User: What chemical problem does this site on the DUF1318 domain-containing protein from Marinobacter pose for a nanobody?

Target: MSRFRKLALATSFTVMAVGAPMAQAQESAGKETLTEEDVAMIIVGAQQQLIRLSEQATEEYQDTLRADSPSMPAAWMMMKDGETVKRLNISGQADNMPAAAKIKMYRAAIKSIAQRGQINAAAILYTGRVNEQSSEQVMVIEHEHRLGVSSNKVIGYRLQDGKVSWAEPVTQEKPFEWFYDGSKEDS

Starting nanobody: QVQLVESGGGLVQAGGSLRLSCAASGFTSLIVEMAWYRQAPGKEREWVAAIRLVIRKTRYADSVKGRFTISRDNAKNTVYLQMNSLKPEDTAVYYCNVLTVDGSMYEYDYWGQGTQVTVSA

Model: It mixes greasy side chains with charged loops, so a binder must cover hydrocarbon without stranding charges. Every structure and outcome here is computed, with no experimental backing. Numbering is sequential along each chain, without an antibody scheme.

User: What does E33R/L99P do to affinity?

Model: It sharply reduces predicted affinity, leaving no reliable pose. In CDR1, E33 pairs with target R146 and hydrogen-bonds to target Y180, while CDR3's L99 rests against target R146 and L147. Arginine could repel R146 and proline could distort the backbone, but their effects are inseparable.

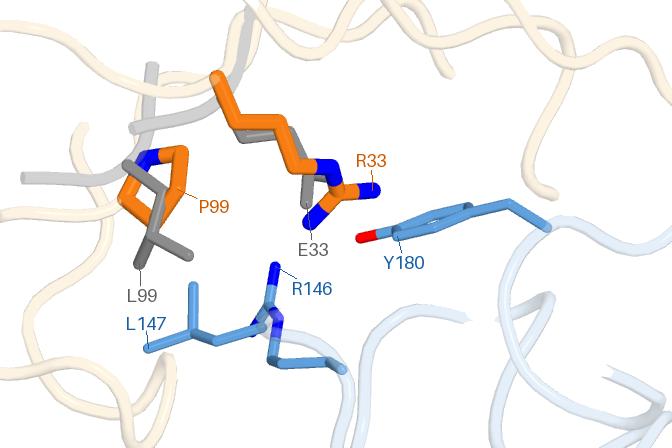
E33R/L99P overlaid on the earlier pose near target R146, L147 and Y180, with old side chains gray, new ones orange and target residues blue. These views use one predicted model apiece and draw its polar contacts as dashes; some don't hold up in repeat predictions, and the text doesn't count them.

User: Is F27L/V54T/T58V/Y108L harmful or helpful?

Model: Harmful, the prediction suggests, and the pose becomes uncertain. Of these four, only CDR2's V54 makes substantial contact, with target I42 and I43. Threonine's hydroxyl may suit that greasy patch poorly, though the other replacements could contribute.

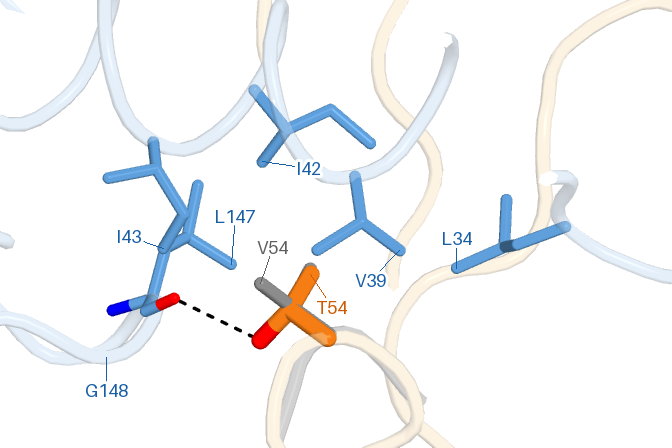
V54T near target V39, I42 and I43.

User: Does binding get worse or better with E107T?

Model: Better, in the model, making this the current lead. CDR3's E107 hydrogen-bonds to target N120 and leans on L147. Threonine keeps the N120 bond, nestles against that residue and bonds to target K80's backbone. The pose shifts, adding a backbone hydrogen bond from binder M105 to target Q49. A short polar side chain seems to fit more closely.

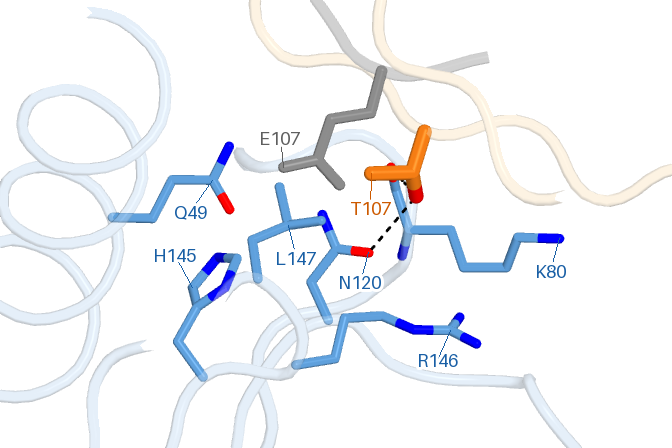
E107T near target K80, N120 and L147.

User: What does D109G do?

Model: Predicted affinity falls steeply, with no dependable pose. In the current lead, CDR3's D109 forms salt bridges with target K80 and R146. Glycine removes the carboxylate that probably anchors both.

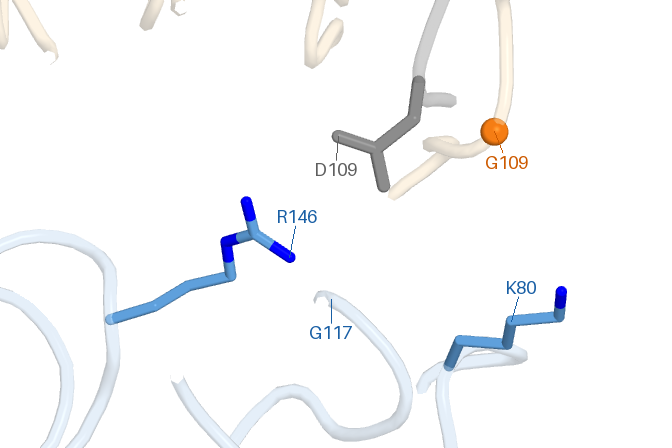
D109G near target K80, G117 and R146.

User: Does V32R harm or help?

Model: It is predicted to harm greatly, leaving the pose unresolved. CDR1's V32 sits against target L147, where burying a charge would presumably be costly.

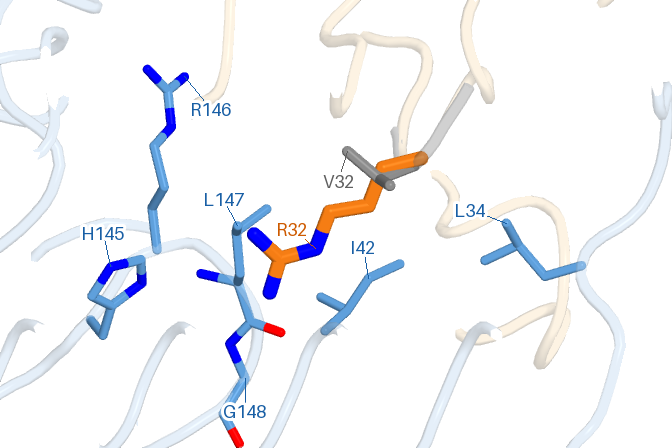
V32R overlaid on the earlier pose near target L34, I42 and L147.

User: Is binding worse or better with E33Y?

Model: Neither, in the prediction, so the current lead stays. Tyrosine still touches target Y180 but loses glutamate's hydrogen bond to it, and the shifted pose separates binder A50 from Y180. Position 33 apparently does not require an acid.

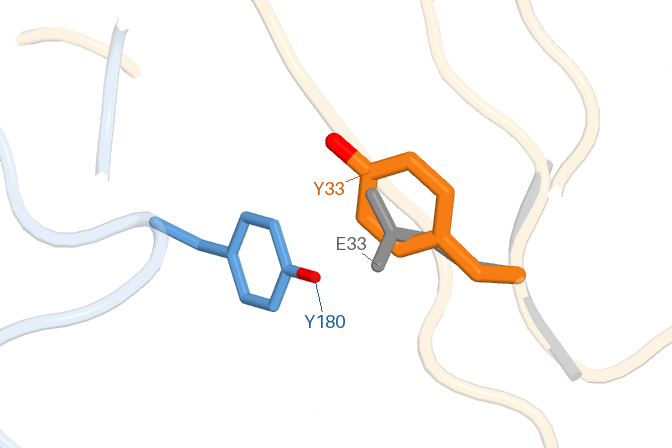
E33Y beside target Y180, with the old binder overlaid on the new pose.

User: How does I31E/R52E affect affinity?

Model: Predicted affinity drops heavily, and no convincing pose emerges. Binder I31 only grazes target L34, whereas CDR2's R52 lies against target F176 and Y180. Arginine suits aromatic faces better than glutamate does, making R52E the likelier cause, though it is not isolated.

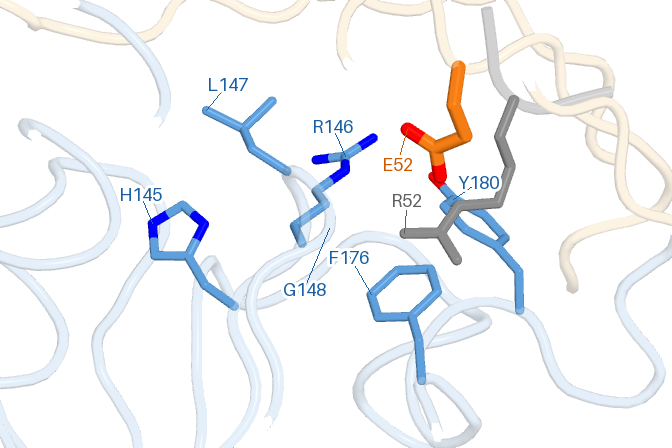
R52E near target R146, F176 and Y180.

User: Is D109K harmful or helpful?

Model: Very harmful, the model suggests, with no trustworthy pose. Lysine puts a positive charge where aspartate pairs with target K80 and R146. Together with the glycine result, this points to a need for negative charge.

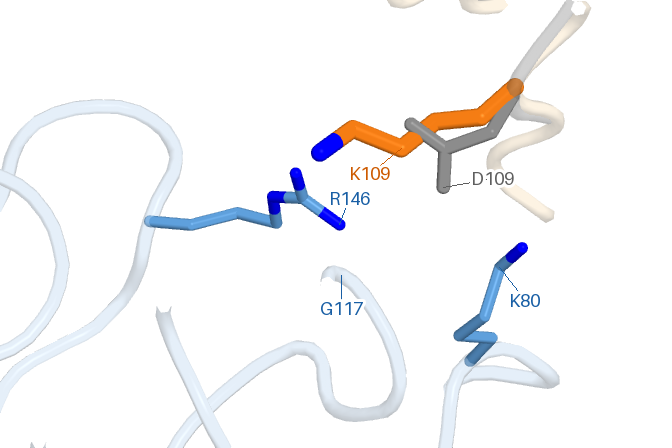
D109K overlaid on the earlier pose near target K80 and R146.

User: Worse or better with L30I/D109G?

Model: Predicted binding is much worse, and the pose is uncertain. CDR1's L30 contacts target K31, L34 and D38. Removing the binder's D109 salt bridges is damaging enough alone, so this round says little about isoleucine.

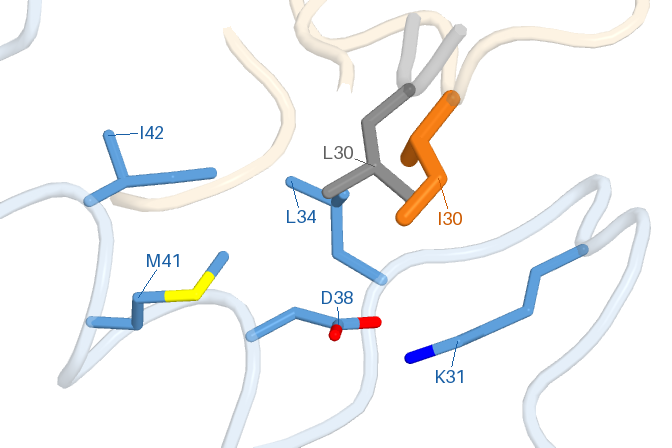
L30I overlaid on the earlier pose near target K31, L34 and D38.

User: What does E33Q do to affinity?

Model: It raises predicted affinity and joins E107T in the current lead. Glutamine keeps glutamate's hydrogen bond and packing with target Y180, while binder T107 gains both kinds of contact with target R146. With no salt bridge to give up since the pose shifted, a neutral amide may be cheaper to bury.

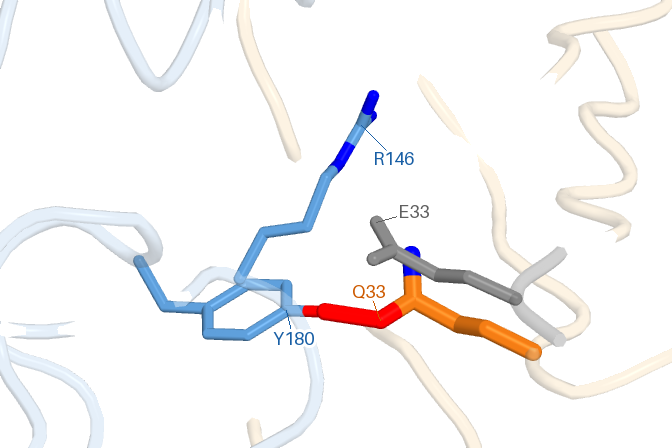
E33Q near target R146 and Y180.

User: Does T107E harm or help?

Model: It harms considerably, by prediction. Threonine hydrogen-bonds to and rests against target N120 and R146. Glutamate bonds to target Q49 and N120 and forms a salt bridge with R146, but the pose moves, costing the snug N120 packing and binder M105's bond to Q49. Fit seems to outweigh the added charge pair.

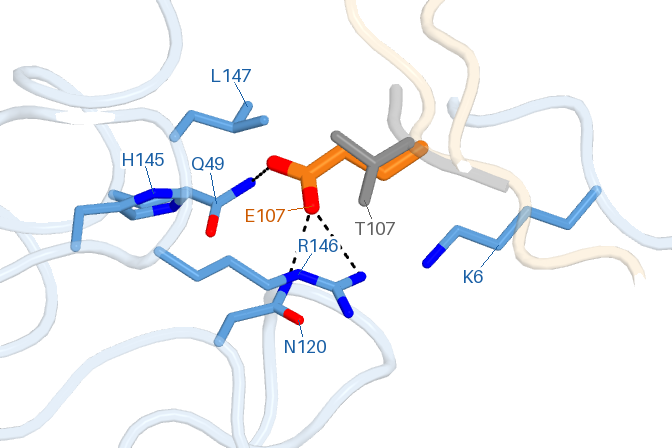
T107E near target Q49, N120 and R146, with the old binder overlaid on the new pose.

User: Is binding worse or better with Q33E/R52N?

Model: Neither, as modelled, and the current lead stands. In a shifted pose, binder E33 trades its contacts with target Y180 for a salt bridge to R146. Binder N52 lacks arginine's contacts with target F176 and E185, but hydrogen-bonds to Y180 and R146's backbone. These exchanges may cancel.

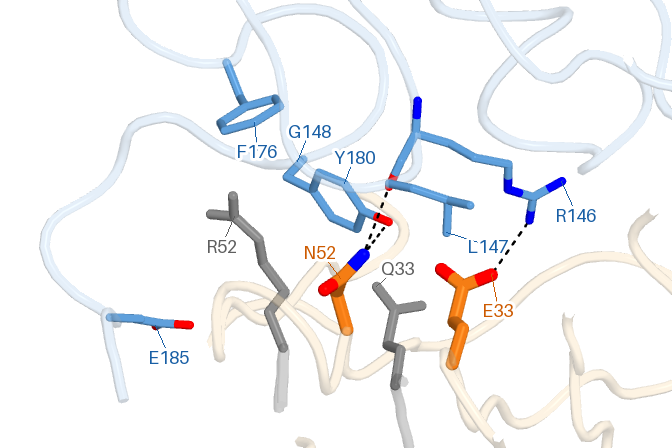
Q33E/R52N near target R146, Y180 and E185.

User: What does L99D do?

Model: It greatly reduces predicted affinity. Aspartate replaces leucine's packing against target R146 with a salt bridge, but the pose shifts and binder T107 loses target N120. Nonpolar cover probably serves this spot better than another charge.

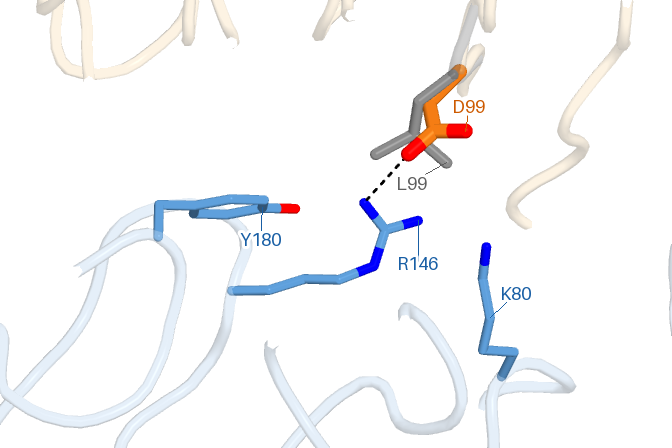
L99D near target K80, R146 and Y180, with the old binder overlaid on the new pose.

User: Is L99W harmful or helpful?

Model: Neither, the prediction suggests, so leucine stays. Tryptophan keeps the contact with target R146 and reaches F179, while binder D62 loses touch with target G182. Extra bulk appears tolerated but unrewarded.

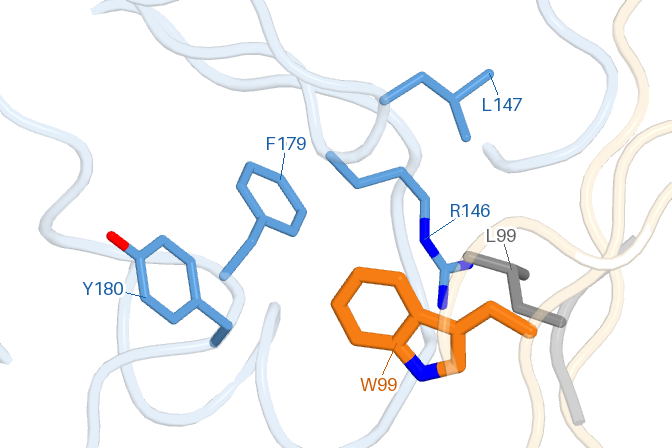
L99W near target R146 and F179.

User: Worse or better with G103S?

Model: Predicted binding is about the same, and glycine stays. This CDR3 residue only brushes target P21 and A25, and serine finds no lasting partner. The position looks peripheral.

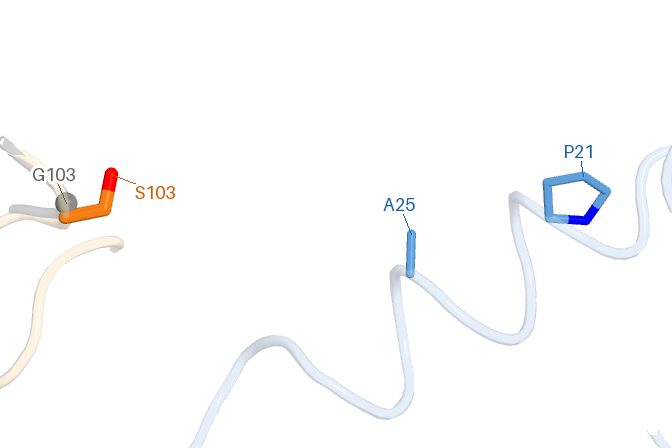
G103S near target P21 and A25.

User: What does L30R/V32F do to affinity?

Model: It greatly raises predicted affinity, giving a new current lead. Binder R30 keeps leucine's contact with target L34, trading S28 and D38 for E32. Binder F32 spans target L34, I42 and L147, where valine reaches only L147. The pose shifts, and binder V54 leaves target I42 and I43, but the framework engages: Y37 meets target Q115, and E44 bonds to target S112 and R116. Filling the hydrophobic patch is a plausible explanation, though neither replacement is tested alone.

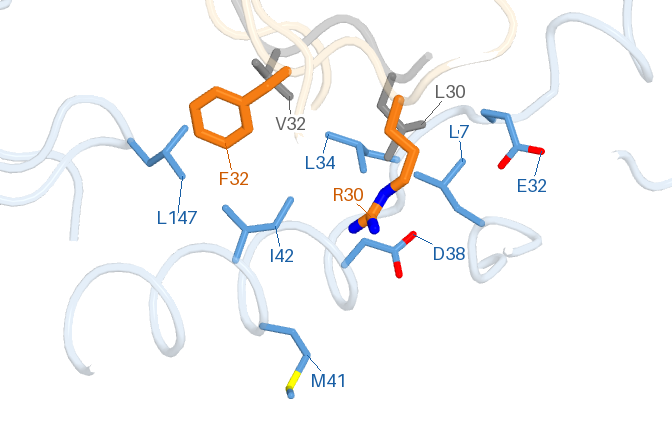
L30R/V32F near target E32, L34, I42 and L147.

User: Does I31V/A50Y/K57T/Y106S harm or help?

Model: It helps, by prediction, and becomes the current lead. In CDR2, Y50 reaches target Y180 and E185, where alanine has no stable contact. Both it and T57 hydrogen-bond to E185, which the old lysine only skims. CDR3's S106 gives up tyrosine's packing on target K80 but bonds to D81's backbone, while binder V31 remains marginal. Binder T107 loses target R146. The new hydroxyl bonds may explain the gain, but the credit cannot be divided.

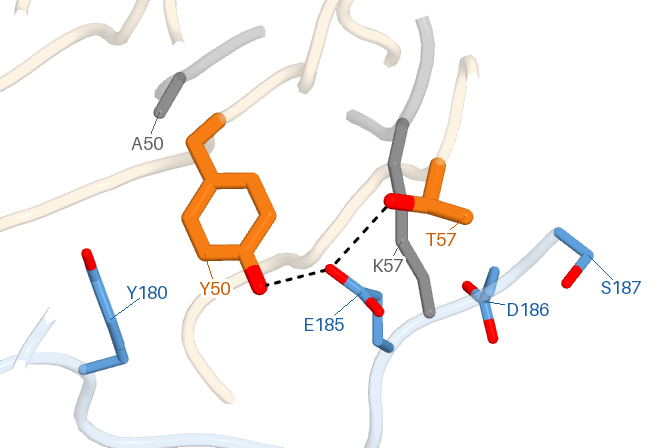
A50Y and K57T near target Y180 and E185.

User: Which design is best overall, and what does this target want?

Model: That last lead, whose predicted interface is confident and far better than the starting one.

Final nanobody: QVQLVESGGGLVQAGGSLRLSCAASGFTSRVFQMAWYRQAPGKEREWVAYIRLVIRTTRYADSVKGRFTISRDNAKNTVYLQMNSLKPEDTAVYYCNVLTVDGSMSTYDYWGQGTQVTVSA

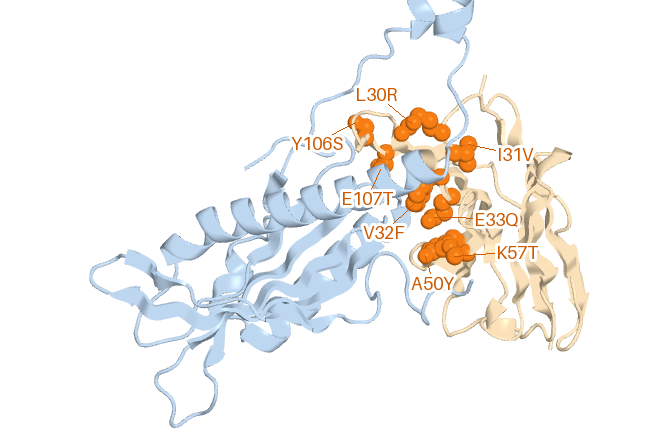
The final complex, with the target pale blue, the binder pale orange and side chains that differ from the start as orange spheres.

The predictions favor an acid at binder position 109, facing target K80 and R146, with nonpolar bulk at 99 and a short polar side chain at 107 beside target N120. They favor hydrophobic cover of target L34, V39, I42 and L147, supplied by binder F32, V54 and V101. Around target Y180 and E185 they favor hydrogen bonding from binder Q33, Y50, R52 and T57, though only Q33's benefit is isolated. The framework adds contacts with target Q115 and R116.

They disfavor removing or reversing the charge at binder position 109, arginine at 32, and acids at 99 or 107, even when those acids form a salt bridge with target R146.